# Side-chain swaps in a nanobody against a Crocinitomix DUF1987 protein

A proline set within a helix lies at the centre of the target site, surrounded by leucines, tyrosines and acidic residues. The target is a DUF1987 domain-containing protein from Crocinitomix, possibly a single domain of it, and the binder is a 120-residue nanobody.

Target sequence: MDVITEGSKRTPKIRADFDDGIIEISGISLPENAYDYFLPLHELLDNYITNPRERTTLNFKMEYLNTGSALSVRNLILKLNNKLPKGTLDVNWFYELDDIDILETGQELASLFDNCTFQYIEVDEF

Starting nanobody sequence: QVQLVESGGGLVQAGGSLRLSCAASGSTFRLSAMGWYRQAPGKQREVVATSYSNGFTYYADSVKGRFTISRDNDKNTVDLQMNNLKPEDTADYYCRAVEFQGGGTPYDYWGQGTQVTVSS

Computed backbone of the complex, before any changes:
Amino acid sequence: MDVITEGSKRTPKIRADFDDGIIEISGISLPENAYDYFLPLHELLDNYITNPRERTTLNFKMEYLNTGSALSVRNLILKLNNKLPKGTLDVNWFYELDDIDILETGQELASLFDNCTFQYIEVDEF
Amino acid sequence: QVQLVESGGGLVQAGGSLRLSCAASGSTFRLSAMGWYRQAPGKQREVVATSYSNGFTYYADSVKGRFTISRDNDKNTVDLQMNNLKPEDTADYYCRAVEFQGGGTPYDYWGQGTQVTVSS
């Protein structure tokens, strides 16, 4: 699995294994420019969707997600939801047991998509 | 509106080197990405290398280790150093830039292209 961006105290780590069709975004997301931060992943996904794996998995392990980052996440999922073959996208939304805000964010996002299996995965802590 | 001007193309023998340059004008913002695409006769345009403002750099597998992209944010220029050139690198090379002004639609801009011919 290759690291696209390492992340920081304020920006998420982005990892991808395009041979296995797995993309993972984790940590705290408060980038100064969310469009710029996620643009490389968007363009790597544009290439991936021309010859995707049988299944594609997005893992979101977000400790915090501001409004601009939520829009970026929405647009990443929407790209794959609209472009991948029907029934081949899994979205795993991880949340800590007591973090109602992260869980509710995932639930709101999930309501926008019609071509993915959106799952909520409870963890004790990240 | 962003305008892109390429230079540096030409004819070179296999194993040789060329440096392409692209200058962007007309933007008041740092460009989100600048990079190079190429199109050989009868083929689709393909990405060669892209420099993203977040620090990530992409290279196509076919050019990794031979080509180096570099960007000067103060001058809004992007260069492509092409070493160990092969006949299969022969193509029209196009500069690309992405501009995002915040709160709007991002814009893709393309240069007119510069021809690179690598003779065997």
């Amino acid at each position: 699995m290759d690291v696209i961006t390492e992340g920081s105290k304020r920006t998420p780590k982005i990892r991808a294994d395009f041979d296995d069709g797995i993309i993972e975004i984790s940590g705290i997301s408060l980038p100064e420019n969310a469009y710029d931060y996620f643009l490389p992943l968007h363009e790597l996904l544009d290439n991936y969707i021309t010859n995707p794996r049988e299944r594609t998995t997005l893992n979101f392990k977000m400790e915090y997600l501001n409004t601009g980052s939520a829009l970026s996440v929405r647009n990443l999922i929407l790209k794959l939801n609209n472009k991948l073959p029907k029934g081949t996208l899994d979205v795993n939304w991880f949340y800590e047991l007591d973090d109602i805000d992260i869980l509710e964010t995932g639930q709101e996002l999930a309501s926008l998509f019609d071509n993915c299996t959106f799952q909520y995965i409870e963890v004790d802590e990240f | 509106q962003v305008q892109l001007v390429e230079s540096g193309g030409g004819l070179v023998q296999a194993g040789g080197s060329l440096r392409l340059s692209c200058a962007a004008s007309g933007s008041t913002f740092r460009l989100s990405a600048m990079g190079w695409y190429r199109q050989a006769p009868g083929k689709q345009r393909e990405v060669v290398a892209t420099s993203y403002s977040n620090g990530f750099t992409y290279y196509a597998d076919s050019v990794k280790g031979r080509f180096t992209i570099s960007r000067d944010n103060d001058k809004n220029t992007v260069d492509l150093q092409m070493n160990n050139l092969k006949p299969e690198d022969t193509a029209d090379y196009y500069c690309r830039a992405v501009e995002f002004q915040g709160g709007g639609t991002p814009y893709d801009y393309w240069g007119q292209g510069t021809q690179v011919t690598v003779s065997s």

All structures and binding changes described here are computed predictions, not laboratory measurements. Residues are numbered sequentially along each chain, without an antibody numbering scheme. Each design is built on, and compared with, the best so far, called the parent sequence.

## CDR3 and CDR2 around target Glu43 and Leu44

The first design combines T105I and D108Y in CDR3, where neither Thr105 nor Asp108 is in stable contact with the target. The pair is predicted to benefit binding and is carried forward. Ile105 makes no lasting contact, and Tyr108 only grazes target Glu43. Binder Val98 and Phe100 now pack against target Leu39, binder Asn54 trades contacts with target Tyr37 and Pro40 for a hydrogen bond to Thr5, and binder Ser32 leaves target Tyr35. Removing a negative charge near Glu43 may help, but neither swap can be credited alone.

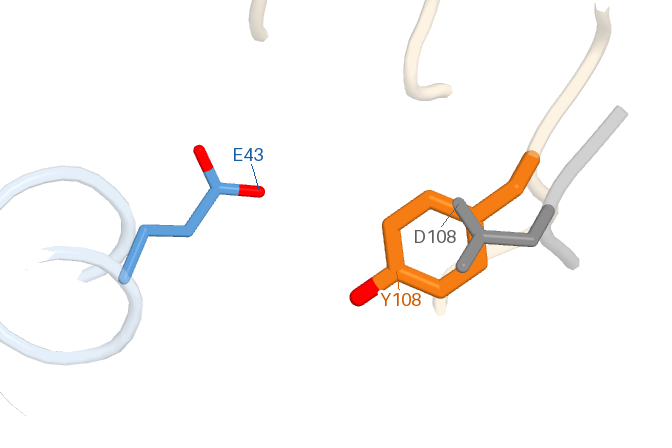
D108Y beside target Glu43, with the old side chain gray, the new one orange and the target blue. The close-ups each come from a single predicted structure, whose polar contacts are dashed; only those that persist from model to model count as bonds in the text.

Y52W enlarges binder Tyr52, which lies against target Leu39, Pro40 and Glu43 and hydrogen-bonds to that glutamate. The swap is expected to impair binding severely. The nanobody can no longer be placed reliably, perhaps because the indole is too bulky and lacks the hydroxyl.

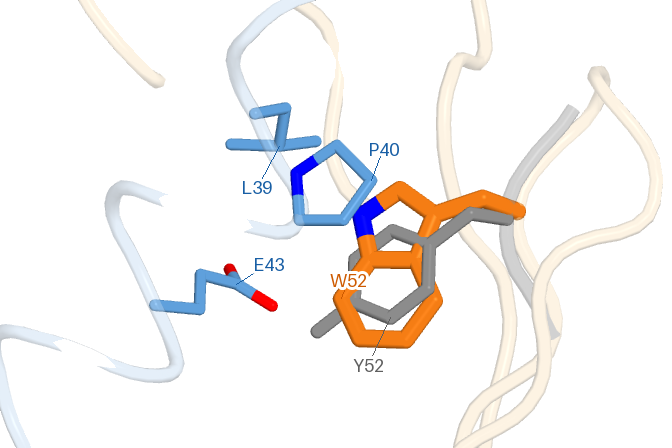
Y52W laid onto the earlier pose, with target Leu39, Pro40 and Glu43.

Y58H replaces a CDR2 tyrosine resting on target Leu44. It pushes predicted binding sharply upward and joins the parent sequence. His58 still packs on Leu44, while binder Asn54 loses its hydrogen bond to target Thr5. A smaller ring may fit better, although the contacts do not explain so large a gain.

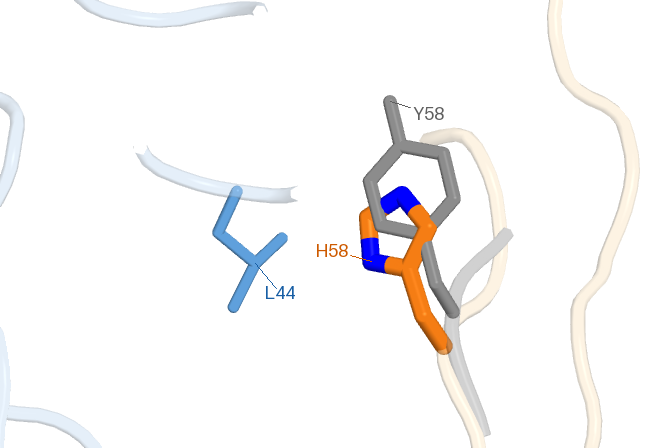
Y58H beside target Leu44.

Y108W enlarges the binder tyrosine that grazes target Glu43. It leaves the modelled hold on the target much looser. No dependable pose emerges, which suggests that even this lightly engaged position has limited room.

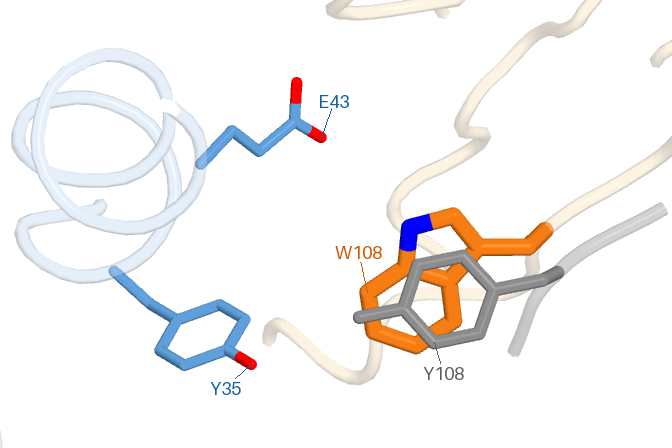
Y108W with target Tyr35 and Glu43.

## The helix surface from target Tyr35 to Glu43

Y52S removes the binder ring covering target Leu39, Pro40 and Glu43. The swap is predicted to be highly detrimental, and the binding orientation becomes uncertain. Serine keeps a hydroxyl but is probably too short to reach the glutamate or cover the nonpolar surface.

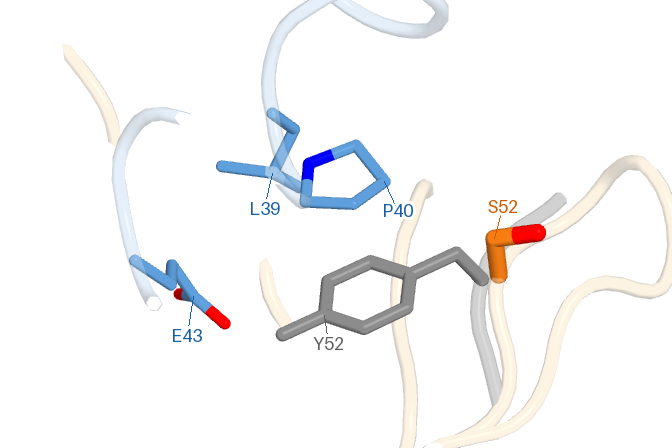
Y52S laid onto the earlier pose, with target Leu39, Pro40 and Glu43.

The next design pairs Y52W with F100Y, altering both the binder tyrosine over target Pro40 and the phenylalanine on target Tyr35 and Leu39. Together they are expected to impair binding greatly, and no reliable complex results. Y52W alone does the same, so the effect of Tyr100 remains unknown.

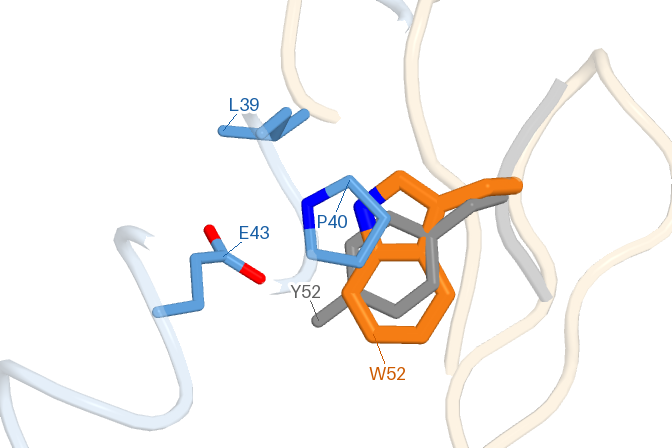
Y52W from this design, laid onto the earlier pose, with target Leu39, Pro40 and Glu43.

F100R puts a positive charge where binder Phe100 meets target Tyr35 and Leu39. It drives computed binding steeply downward and leaves the pose unresolved. The long side chain and its guanidinium may be hard to accommodate against this patch.

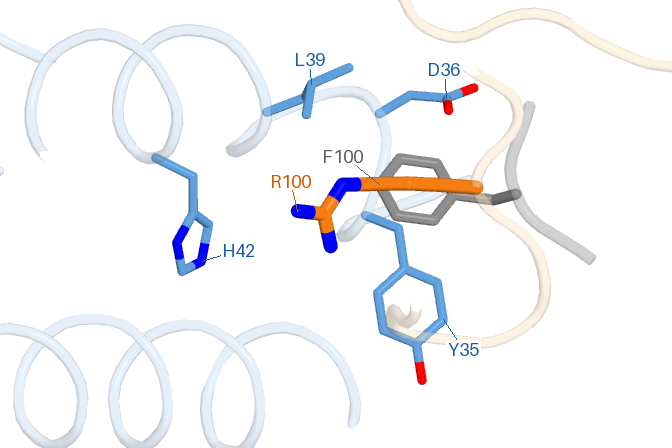
F100R laid onto the earlier pose, with target Tyr35, Asp36, Leu39 and His42.

F100E puts a negative charge at the same contact with Tyr35 and Leu39. It leaves the predicted hold tighter and enters the parent sequence. Glu100 packs on Tyr35 but not Leu39, while binder Ser32 returns to Tyr35 and binder Ser53 settles against target Asp36. A ring therefore seems dispensable here, and the neighbouring loops may seat better with glutamate. Simple charge pairing does not explain why an acidic site prefers it to arginine.

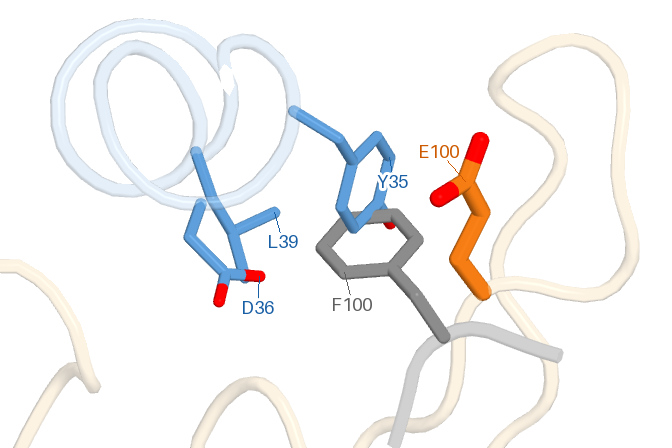
F100E with target Tyr35, Asp36 and Leu39.

## Polar contacts around target Asp36 and Glu43

R30S and Y52W together replace binder Arg30, which forms a salt bridge with target Asp36, and the tyrosine bonded to target Glu43. Applied to this binder, the combination is predicted to be very detrimental, with no trustworthy pose. Losing the salt bridge may contribute, but Y52W could account for the whole result.

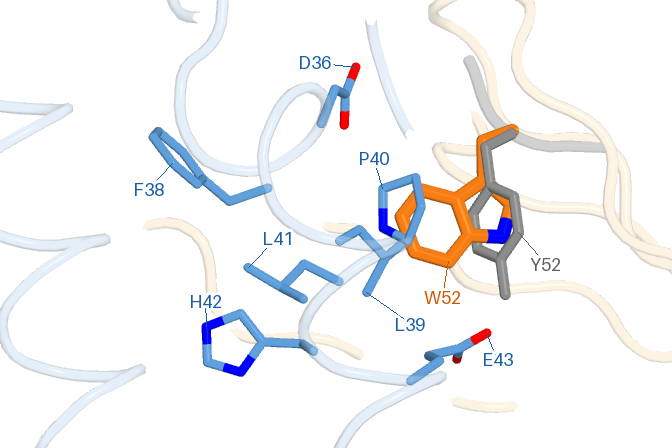
Y52W from this design, laid onto the earlier pose, with target residues including Asp36, Leu39, Pro40 and Glu43.

Y52N substitutes a small amide for the ring on target Leu39, Pro40 and Glu43. It is expected to weaken binding greatly, and the nanobody's placement is uncertain. Asparagine can form hydrogen bonds but presumably lacks the reach and packing surface of tyrosine.

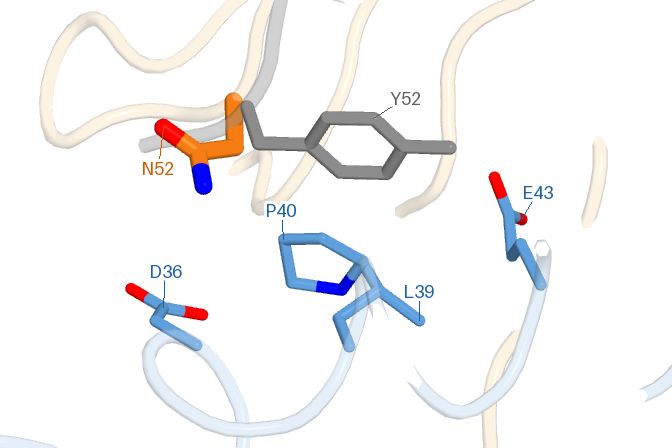
Y52N laid onto the earlier pose, with target Asp36, Leu39, Pro40 and Glu43.

R96K exchanges the CDR3 arginine that forms a salt bridge with target Glu43. It pushes predicted binding downward. Lys96 keeps the bridge, so the contacts offer no clear explanation, though arginine's broader charged group may meet the carboxylate with better geometry.

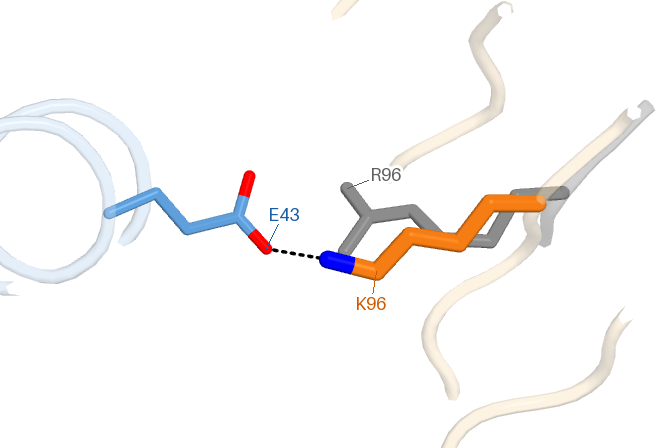
R96K beside target Glu43.

Y108R introduces a positive charge where binder Tyr108 brushes target Glu43. It leaves the computed hold far looser. Arg108 only skims target Tyr35 and Glu43 and forms no salt bridge, while binder Ser53 switches from packing on target Asp36 to hydrogen bonding with it. Taken with Y108W, this suggests that tyrosine's size and shape matter more here than a complementary charge.

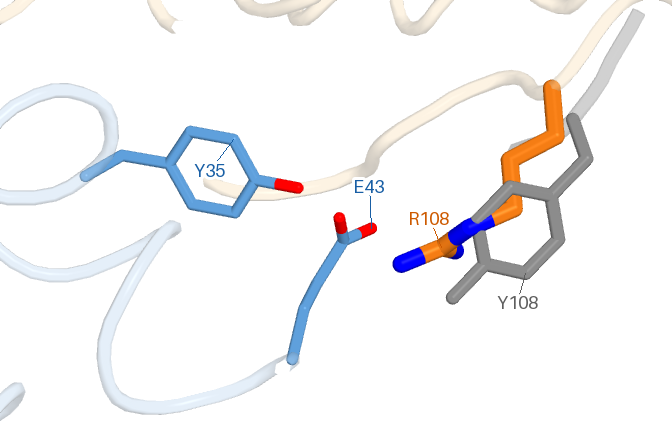
Y108R with target Tyr35 and Glu43.

## CDR2 around target Pro40

N54D alters binder Asn54, which in this parent sequence hydrogen-bonds to the backbone of target Tyr37 and packs on Tyr37 and Pro40. The swap is predicted to be strongly detrimental, and no pose can be assigned with confidence. Aspartate has nearly the same shape, so the likely causes are the lost amide donor and a new negative charge near target Asp36.

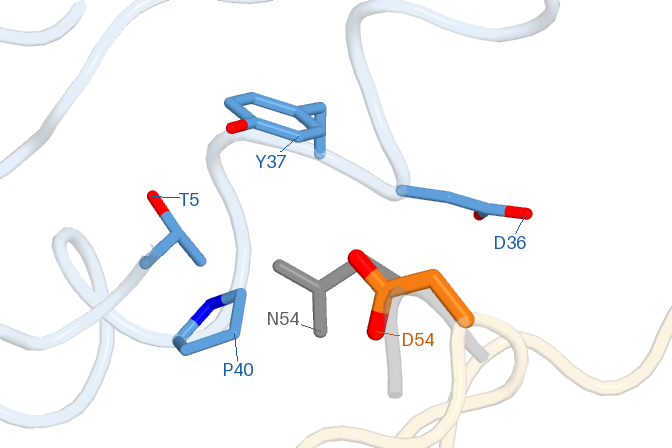
N54D laid onto the earlier pose, with target Thr5, Asp36, Tyr37 and Pro40.

Y52D places an acid where the binder tyrosine meets target Leu39, Pro40 and Glu43. It is expected to impair binding severely, leaving the complex ill defined. Aspartate probably gives up the packing and also repels Glu43.

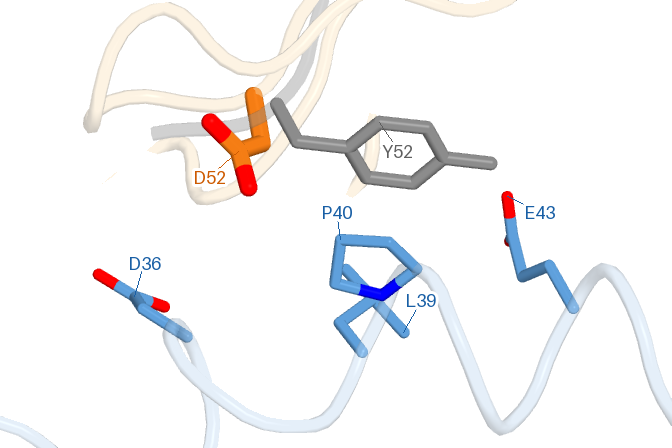
Y52D laid onto the earlier pose, with target Asp36, Leu39, Pro40 and Glu43.

A33I and Y52K together enlarge binder Ala33, in marginal contact with target Leu39, and replace the tyrosine over Pro40 and Glu43. They send predicted binding far downward, with no reliable placement. Lysine could in principle pair with Glu43 but offers no flat ring, and isoleucine may crowd Leu39; their effects cannot be separated.

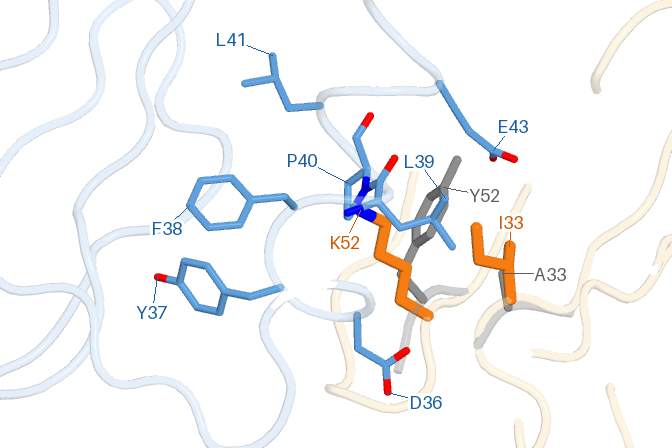
Y52K and A33I laid onto the earlier pose, with target Asp36 through Leu41 and Glu43.

F56R replaces the binder phenylalanine that packs on target Ile4, Pro40 and Leu44. It leaves the modelled hold much looser. Arg56 makes only glancing contact with target Thr5, Tyr37 and Pro40. Binder Ser32 and Ser53 lose contacts with target Asp36, and Asn54 loses its bond to the Tyr37 backbone. In CDR3, the Gly103 backbone gains a hydrogen bond to target Asn75 and Pro106 packs on target Tyr35. A charged group likely suits the hydrophobic patch poorly and shifts the nanobody.

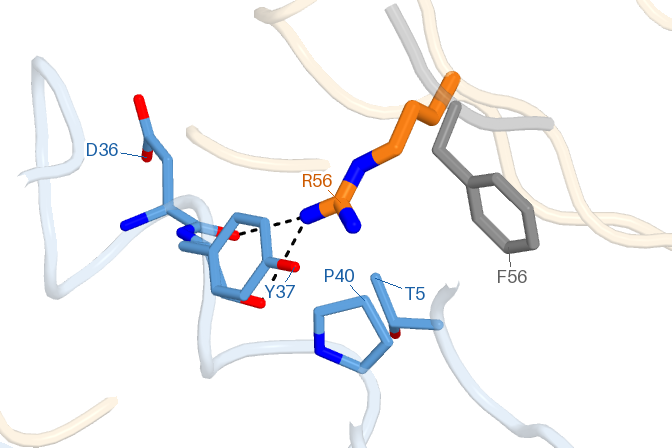
F56R, with the old binder laid onto the new pose, beside target Thr5, Asp36, Tyr37 and Pro40.

Y52M offers a flexible nonpolar chain in place of the ring on target Leu39, Pro40 and Glu43. It is predicted to be highly detrimental, and the pose is uncertain. Hydrophobicity alone appears insufficient without the ring and its hydroxyl.

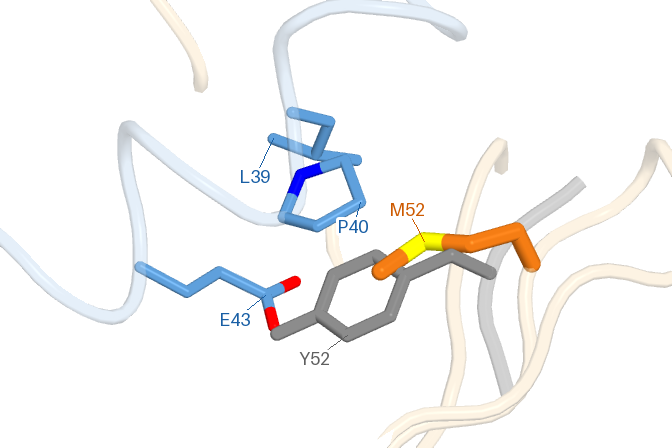
Y52M with target Leu39, Pro40 and Glu43.

Y52S shortens that same tyrosine, this time in a parent sequence carrying Glu100. It is again expected to impair binding greatly, with no dependable pose. The change in CDR3 apparently does not relieve the need for Tyr52.

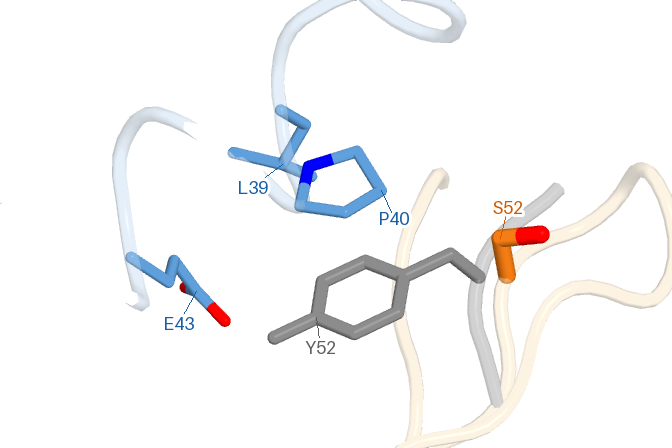
Y52S laid onto the earlier pose, beside target Leu39, Pro40 and Glu43.

## The whole interface

The best design carries Y58H, F100E, T105I and D108Y. It is predicted to bind far better than the starting nanobody, and its interface is modelled with confidence.

Final sequence: QVQLVESGGGLVQAGGSLRLSCAASGSTFRLSAMGWYRQAPGKQREVVATSYSNGFTHYADSVKGRFTISRDNDKNTVDLQMNNLKPEDTADYYCRAVEEQGGGIPYYYWGQGTQVTVSS

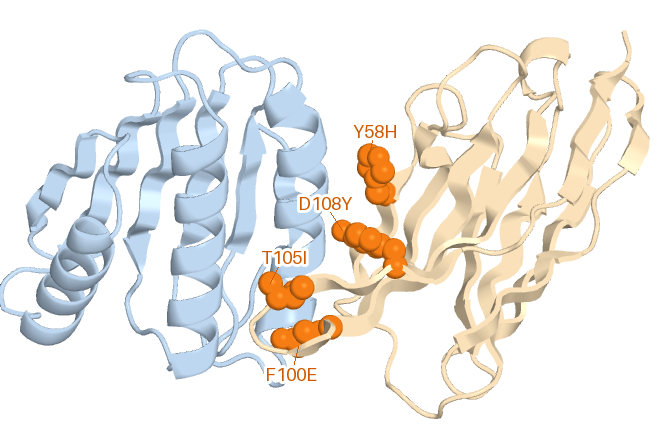
The final complex, with the target pale blue, the binder pale orange and the side chains that differ from the start as orange spheres.

The predictions favor a binder whose CDR2 covers the nonpolar surface around target Pro40 while supplying well-placed hydrogen bonds. Binder position 52 calls for tyrosine, which packs on the helix and bonds to Glu43; every replacement tried fares far worse. Position 54 favors a neutral amide at the target Tyr37 backbone, position 56 a hydrophobic ring against Ile4, Pro40 and Leu44, and position 58 histidine over tyrosine at Leu44.

Around this core, binder Arg30 and Arg96 pair with target Asp36 and Glu43. Arginine is preferred to lysine at 96, while Arg30 is never tested alone. Binder Val98 covers target Leu39, and position 100 favors glutamate against target Tyr35. At 108, tyrosine, introduced together with Ile105, is preferred to tryptophan or arginine.

The predictions argue against replacing Tyr52, placing aspartate at 54, or adding arginine at 56, 100 or 108 simply because the site is acidic.